Client: Which surface of this bacterial anti-sigma B factor antagonist does my minibinder cover?

Target: MSTSPLRIEGELTIYRAAELKDTLLAAVAANDTLEIDLSAVEEFDTAGVQLLMLAKRAATATGHTLRLTGHSAPVLDVFELLDLSQHFGDPIVLPA

Starting binder: SRKKRIKKILKKLEEQMEVNFDVLDAISEADDSDISEELKEEIYKKFEKFKKKMLSEARKIKKEEKEQ

Folding the sequences together gives this model.
């Protein structure tokens, strides 16, 4: 069973929140395990954190799994600042 | 401690998440009805202010630990 990652490109911000909310919730519902590829995220703020929190809550509520991968530099910056790697529980490969 | 203060910020983000998405749902539904662009812009401006405040608070916490 191949599951293609959902790749978010560009801004993961409030200005795309309505679009991304619908996309993320649909993807979580459609997949036992949803992988979100964050490698092309160029802008990431607390609104992006809230979108990911929403997706994780939806996955948990439906018995599905959310996995975050490929954290870009802007994403890592926020994750480190807010200790989010522990909160989401995904392994993060940090550059040395 | 920093970890405890950061956890409080995360709790604020989680709590505001529910309100934010309720508002976003209302904006999305109203786009099919008739909501002014000025009102949408004002709502997004408030979201942006909240985002900047949370990140500023977190950076302040990190700076204070470094100076200790």
């Amino acid at each position: 069973m191949s599951t293609s990652p959902l790749r978010i490109e560009g801004e993961l911000t409030i200005y795309r929140a309505a679009e991304l909310k619908d996309t993320l919730l649909a993807a979580v519902a459609a997949n036992d395990t949803l992988e979100i590829d964050l490698s092309a995220v160029e802008e990431f703020d607390t609104a992006g954190v809230q979108l990911l929190m929403l997706a994780k809550r939806a996955a948990t509520a439906t018995g599905h799994t959310l996995r975050l991968t490929g954290h870009s530099a802007p994403v890592l910056d926020v994750f480190e600042l807010l200790d989010l790697s522990q909160h989401f529980g995904d392994p993060i490969v940090l550059p040395a | 401690s920093r970890k405890k203060r950061i956890k409080k910020i995360l709790k604020k983000l989680e709590e505001q998440m529910e309100v934010n998405f309720d508002v976003l749902d209302a904006i999305s539904e109203a786009d099919d009805s008739d909501i002014s662009e000025e009102l949408k812009e004002e709502i997004y401006k408030k979201f942006e202010k909240f985002k900047k405040k949370m990140l500023s608070e977190a950076r302040k916490i990190k700076k204070e630990e470094k100076e200790q």

Consultant: Its two helices cover a largely helical face. The target's Ile14 and Tyr15 lie at one end, Thr46, Gln50 and Met53 in the middle, and Leu81, Leu82 and Leu84 at the other, with charged residues around the rim. Every structure and binding outcome here is computed, not measured.

Client: Would a variant with R2N, L13S, E14D and K51F be preferred over the start?

Consultant: No, the start is predicted to bind better. Binder Leu13 originally rests against target Thr46 and Gln50, Glu14 against target Met53, and Lys51 against target Asp45. The variant has no reliable pose, but serine probably covers the central patch less well than leucine.

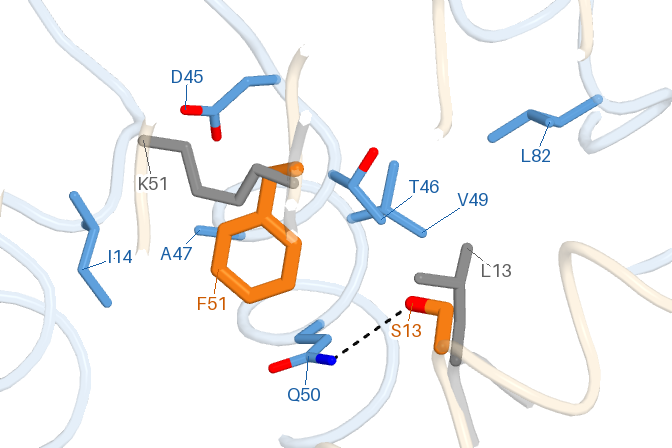
K51F and L13S near target Asp45, Thr46 and Gln50, with old side chains gray, new ones orange and target residues blue. Each close-up shows one of several predicted models, with close polar atoms joined by dashes; the description keeps to bonds found in a majority of the models.

Client: Does combining L10V, M17L, E18R and Y44W enhance binding?

Consultant: No, it reduces predicted binding. The binder's Leu17 and Trp44 keep their predecessors' partners, but its shorter Val10 loses target Met53. E18R removes a salt bridge to target Arg57 and puts a positive charge in its place, a plausible cost.

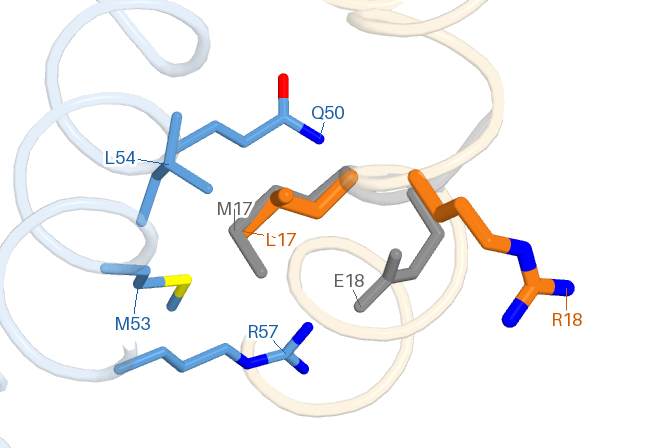
M17L and E18R beside target Gln50, Met53, Leu54 and Arg57.

Client: With E14A and M54Y, does it still hold on as well?

Consultant: No, it holds far less well in the prediction, with no dependable pose. Alanine may be too short to replace binder Glu14 against target Met53, or tyrosine too bulky where binder Met54 only grazes target Thr46.

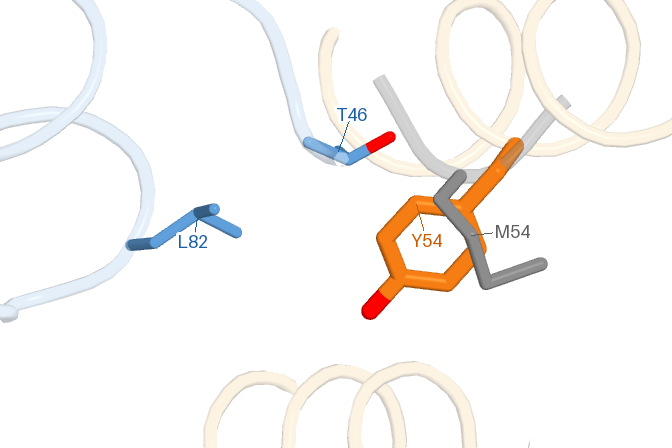
M54Y, laid onto the earlier pose, near target Thr46 and Leu82.

Client: Would I6L, E14V, F21S and D25W be preferred?

Consultant: No, the start is computed to bind far better, and the variant's placement is uncertain. Binder Phe21 lies against target Lys21, Gln50, Leu51 and Leu54, while binder Asp25 pairs with that lysine. Serine gives up the nonpolar bulk and tryptophan the charge, so both are suspects.

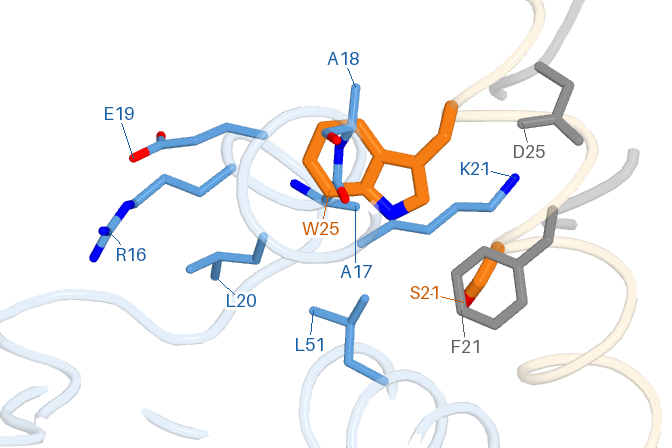
F21S and D25W, laid onto the earlier pose, near target Ala17, Lys21 and Leu51.

Client: Do I6M, Q16Y, M17D and F47L enhance binding?

Consultant: No, predicted binding falls sharply, and no clear pose emerges. Binder Met17 nestles against target Gln50, Met53 and Leu54. Burying aspartate there would strip water from a charge, my likeliest explanation among these mutations.

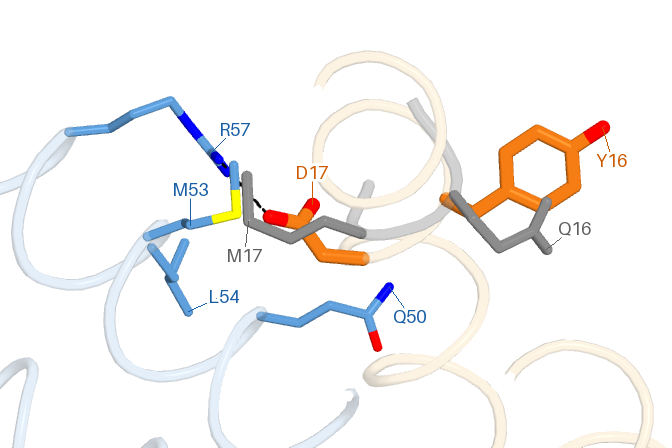
M17D and Q16Y near target Gln50, Met53, Leu54 and Arg57.

Client: Does the I6V, E14L variant hold on as well?

Consultant: No, its modelled hold is far weaker, without a trustworthy pose. Valine shortens binder Ile6, which touches target Leu82 and Asp83. Leucine might seem suited to target Met53, yet this is another setback involving binder Glu14, hinting that its polar tip matters.

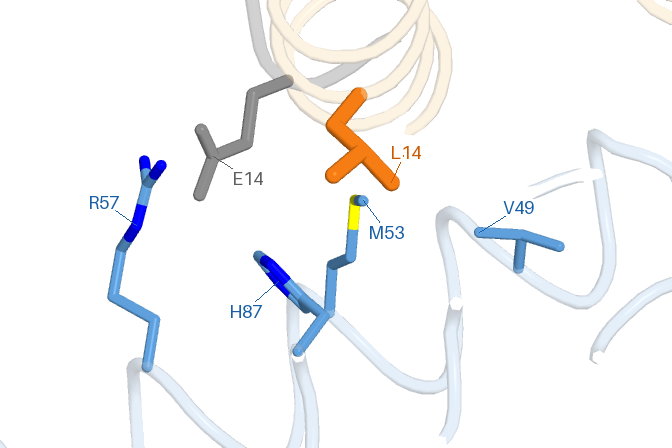
E14L, laid onto the earlier pose, near target Met53, Arg57 and His87.

Client: Would I6M, Y44A, E48I and L55N be preferred?

Consultant: No, the start is predicted to bind far better. On the binder's second helix, Tyr44 covers target Ile14 and Tyr15, Glu48 hydrogen-bonds to that tyrosine, and Leu55 meets target Thr46. Changing them together probably loosens this helix's grip, though the variant cannot be placed reliably.

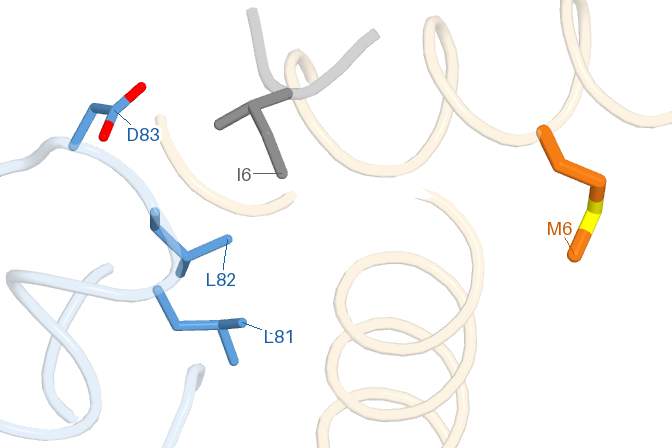
I6M, laid onto the earlier pose, beside target Leu81, Leu82 and Asp83.

Client: Do K3H and F47D enhance binding?

Consultant: No, predicted binding is essentially unaltered. Binder position 3 skims target Gln86 either way. Binder Asp47 still touches target Ile14, despite a nearby like charge on target Asp45. Binder Leu10 also gains target His87, and binder Leu55 gains target Leu81. The phenylalanine ring appears dispensable.

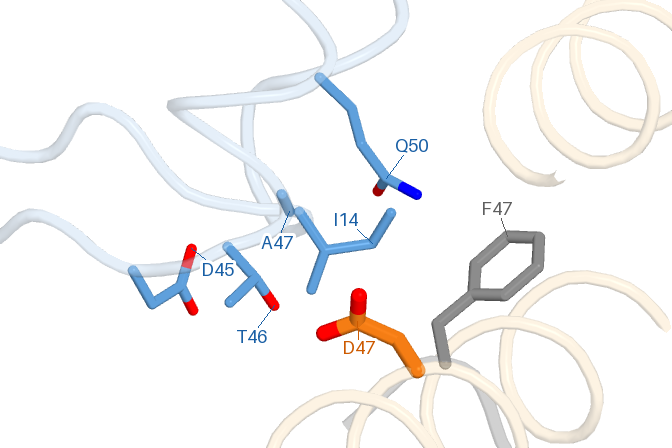
F47D near target Ile14, Asp45 and Thr46.

Client: With R2M and N20R, does it hold on as well?

Consultant: Yes, about as well in the model, so the start remains the current lead. Binder position 2 stays off the interface. Binder Arg20 keeps asparagine's hydrogen bond to target Gln50 and adds one to target Thr46, without evident benefit.

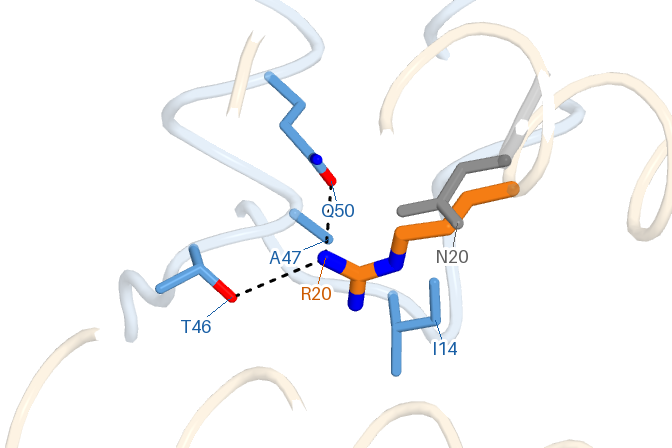
N20R beside target Thr46, Ala47 and Gln50.

Client: Would L10I, M17I, E18D and K51Q be preferred over the current lead?

Consultant: Yes, this variant is predicted to bind better and becomes the current lead. Where binder Lys51 simply leaned on target Asp45, glutamine also hydrogen-bonds to target Thr46 and the backbone of Thr46 and Ala47. Its amide can both donate and accept, which may suit that spot, though no mutation is isolated. Binder Ile17 and Asp18 keep their partners, Ile10 retains target Leu84 but loses Met53 and Leu82, and binder Glu14 gains a hydrogen bond to target His87.

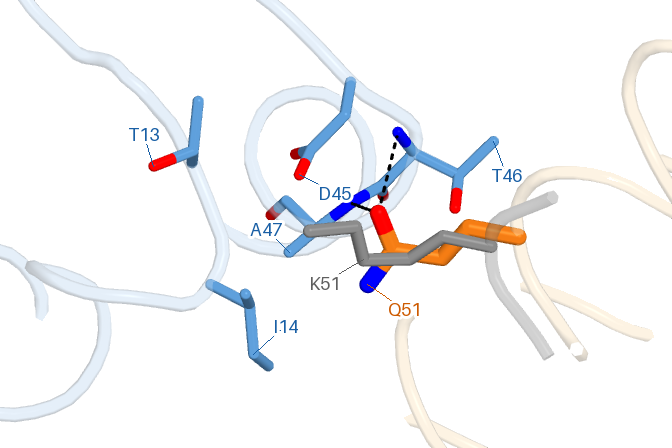
K51Q beside target Asp45, Thr46 and Ala47.

Client: Do L13M, D18E, L24V and K62G enhance binding?

Consultant: No, they reduce predicted binding. Binder Met13 reaches further, to target Val49 and Leu82, Val24 adds target Ala18, and Glu18 keeps the salt bridge. Glycine, however, erases binder Lys62's packing on target Leu81 and its pairing with target Asp83. It also tends to weaken helices, so it may outweigh those additions.

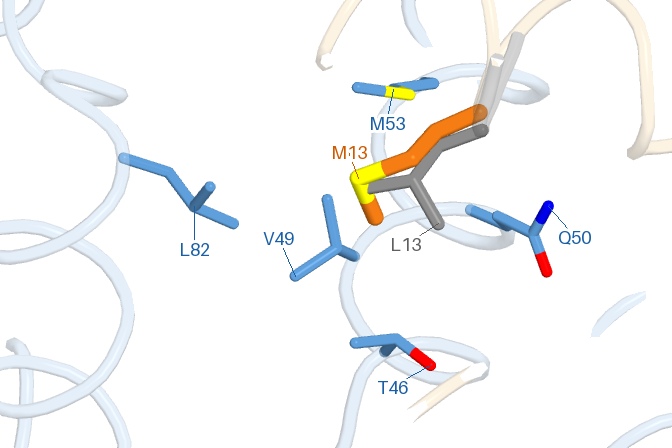
L13M among target Thr46, Val49, Gln50, Met53 and Leu82.

Client: With I6M and N20H, does it hold on as well?

Consultant: Yes, and even better by prediction, making this the current lead. Binder Met6 spans target Leu82 and Asp83, where isoleucine in the previous lead reached only Leu82. Binder His20 preserves the hydrogen bond to target Gln50. Methionine's reach may help, but the mutations share the credit, and I6M also appears in earlier losing combinations.

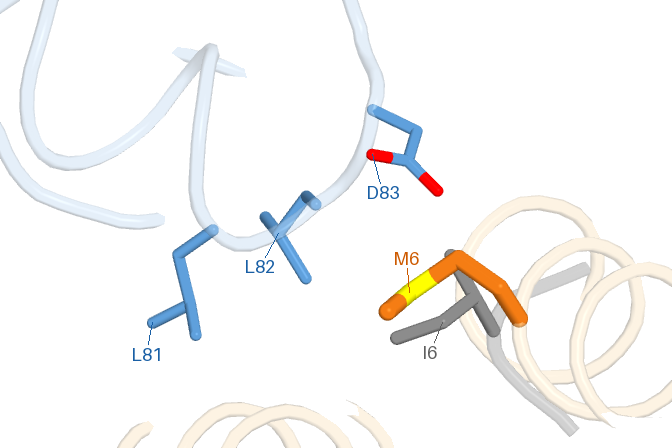
I6M beside target Leu81, Leu82 and Asp83.

Client: Would K7Q and S28Y be preferred?

Consultant: No, neither design is predicted to bind better, so the current lead stays. Binder position 7 has no lasting contact either way. Binder Tyr28 settles on target Ala18 and Glu19, where serine hardly reached Ala18, but this extra coverage at the rim seems to add little.

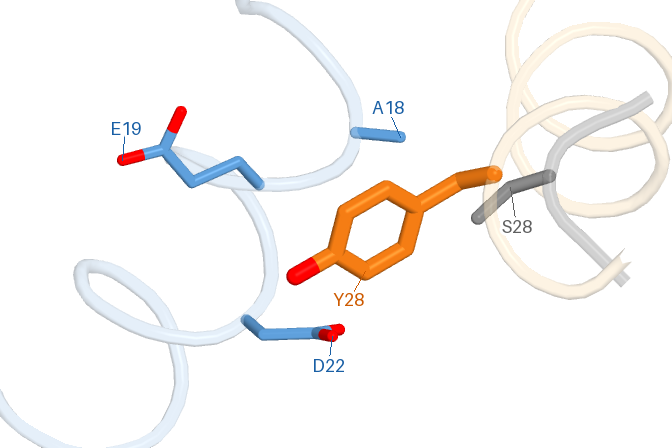
S28Y near target Ala18, Glu19 and Asp22.

Client: Do F21M, S28Y, D34E and F47L enhance binding?

Consultant: Yes, they enhance predicted binding, and all carry forward into the current lead. Binder Met21 keeps target Lys21, Gln50 and Leu51 but drops Ala17. Binder Leu47 still meets target Ile14, Tyr28 rests on target Ala18, and Glu34 sits in a loop, off the interface. Binder Gln51 trades its packing and backbone bond at target Thr46 for a hydrogen bond to target Asp45. Flexible methionine may fit better than a ring, but the contacts don't clearly explain the gain.

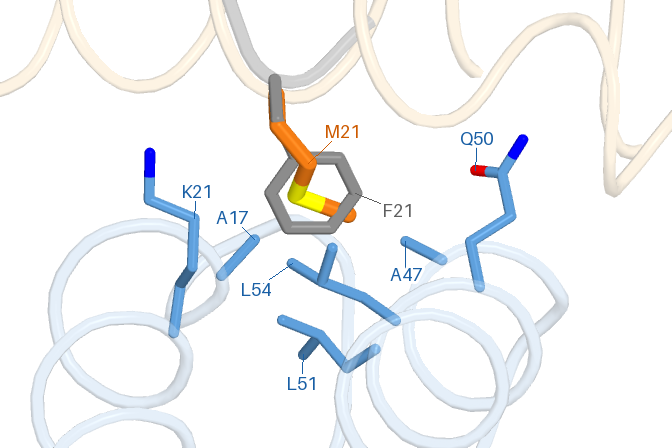
F21M among target Ala17, Lys21, Gln50 and Leu51.

Client: With M6F, H20S, M21V and F50Y, does it hold on as well?

Consultant: No, the predicted hold is far weaker, with no credible pose. Serine may fall short of binder His20's hydrogen bond to target Gln50, and valine may underfill binder Met21's space beside target Leu51. Both earlier and here, a small residue at binder position 21 accompanies a large loss.

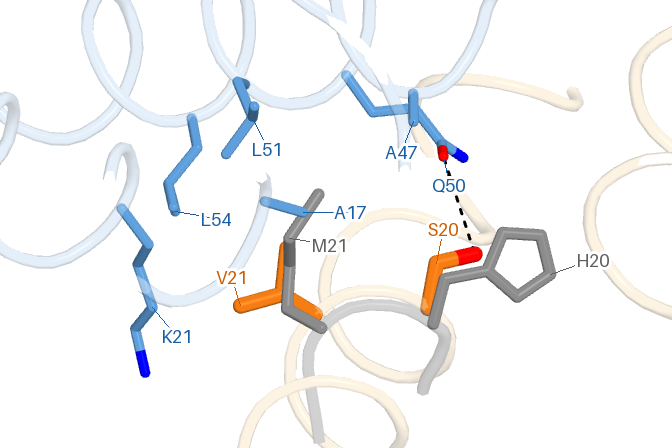
M21V and H20S near target Lys21, Gln50 and Leu51.

Client: Would I10L, E14D, E48D and L55K be preferred?

Consultant: No, the current lead is computed to bind better. Binder Asp14 loses the hydrogen bond to target His87 and only brushes Met53, while binder Asp48 loses the bond to target Tyr15. Aspartate keeps glutamate's charge but is a carbon shorter, so reach probably matters. Binder Leu10 swaps target His87 for Met53, and Lys55 still touches target Thr46.

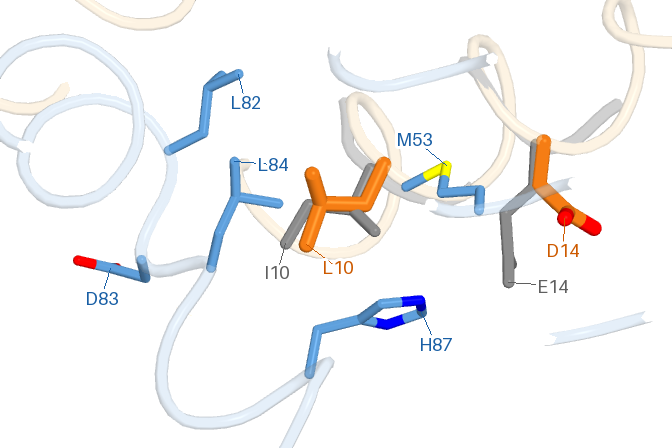
I10L and E14D near target Met53, Leu84 and His87.

Client: Do E14V, Y44V, F50T and L55M enhance binding?

Consultant: No, predicted binding drops steeply, and the pose is unresolved. Valine cannot reproduce binder Glu14's hydrogen bond to target His87, and offers much less surface than binder Tyr44 against target Ile14 and Tyr15. Both ends of the interface may suffer.

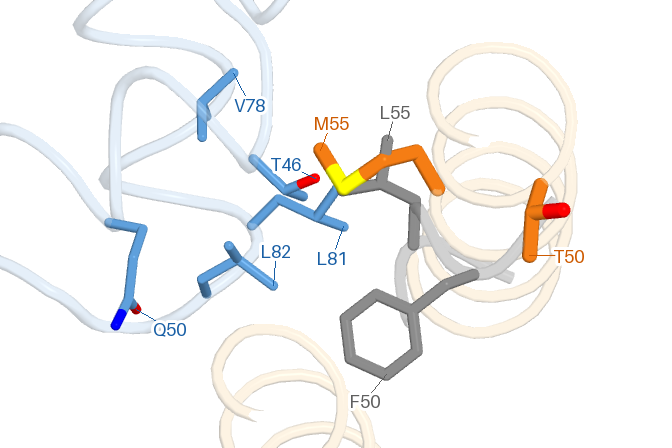
L55M and F50T near target Thr46, Gln50 and Leu81.

Client: With I17V, L24V, Y44M and L47K, does it hold on as well?

Consultant: No, it holds far less well in the model. Binder Val17 and Met44 keep their partners, but Val24 leaves target Ile14 and Lys47 scarcely reaches it. The hydrogen bonds from binder Glu14 to target His87 and binder His20 to target Gln50 also vanish. Thinner packing may unsettle the whole fit.

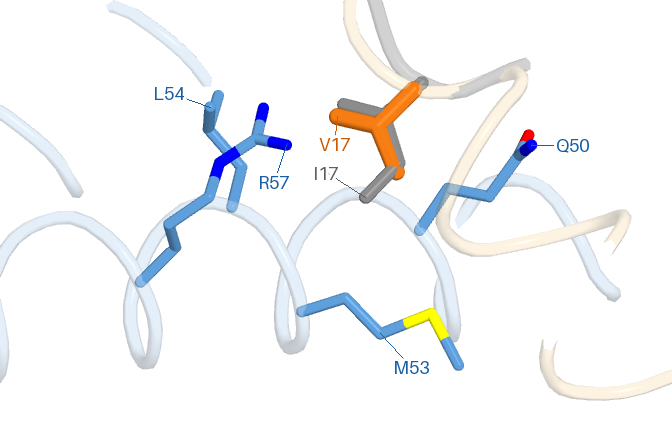
I17V beside target Gln50, Met53 and Leu54.

Client: Would L13A, E14H, D25E and L55E be preferred?

Consultant: No, the current lead is predicted to bind far better, and the variant has no convincing pose. Alanine removes most of binder Leu13's bulk against target Thr46 and Met53, and histidine replaces the acid facing target His87. L55E puts charge where leucine packs on target Thr46. Any of these could contribute.

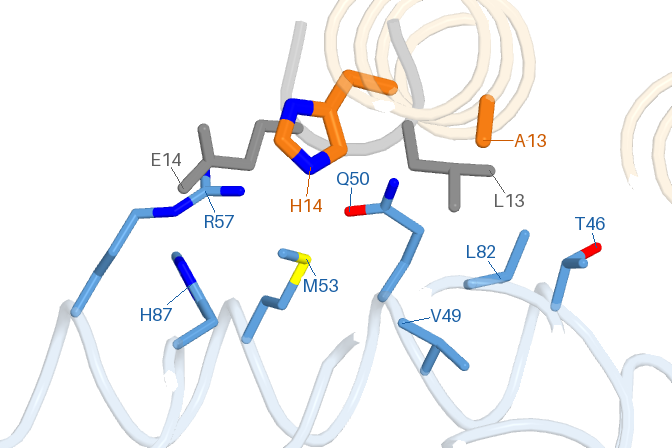
E14H and L13A near target Thr46, Gln50, Met53 and His87.

Client: Which design is best overall, and what does this target want?

Consultant: The best carries I6M, L10I, M17I, E18D, N20H, F21M, S28Y, D34E, F47L and K51Q. It is predicted to bind far better than the start, with a confidently modelled interface.

Final binder: SRKKRMKKIIKKLEEQIDVHMDVLDAIYEADDSEISEELKEEIYKKLEKFQKKMLSEARKIKKEEKEQ

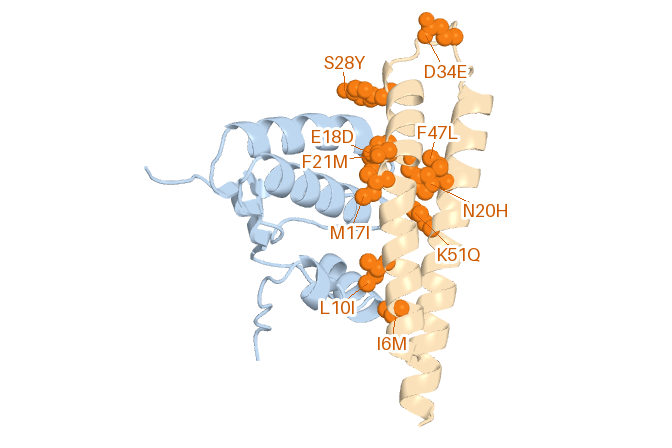
The whole final complex, with the target pale blue, the binder pale orange and side chains that differ from the start as orange spheres.

Consultant: The predictions favor a nonpolar stripe along the binder's first helix: Met6 and Ile10 by target Leu82 and Leu84, Leu13, Ile17 and Met21 over target Gln50, Leu51 and Met53, and Leu24 on target Ile14. On the binder's second helix, they favor Tyr44 over target Ile14 and Tyr15, and Leu55 on target Thr46.

Around this core, they favor polar groups of the right reach. Binder Glu14 meets target His87, Glu48 meets target Tyr15, His20 meets target Gln50, and Gln51 sits by target Asp45. Binder Asp18, Asp25 and Lys62 complement target Arg57, Lys21 and Asp83, respectively.

Since mutations come in groups, individual rules remain inferences. Still, the predictions argue against replacing binder Glu14, Leu13, Tyr44 or Leu55, as every variant that does so fares worse. They also disfavor shrinking the core side chains, burying charge at binder position 17, and breaking the salt bridges at the rim.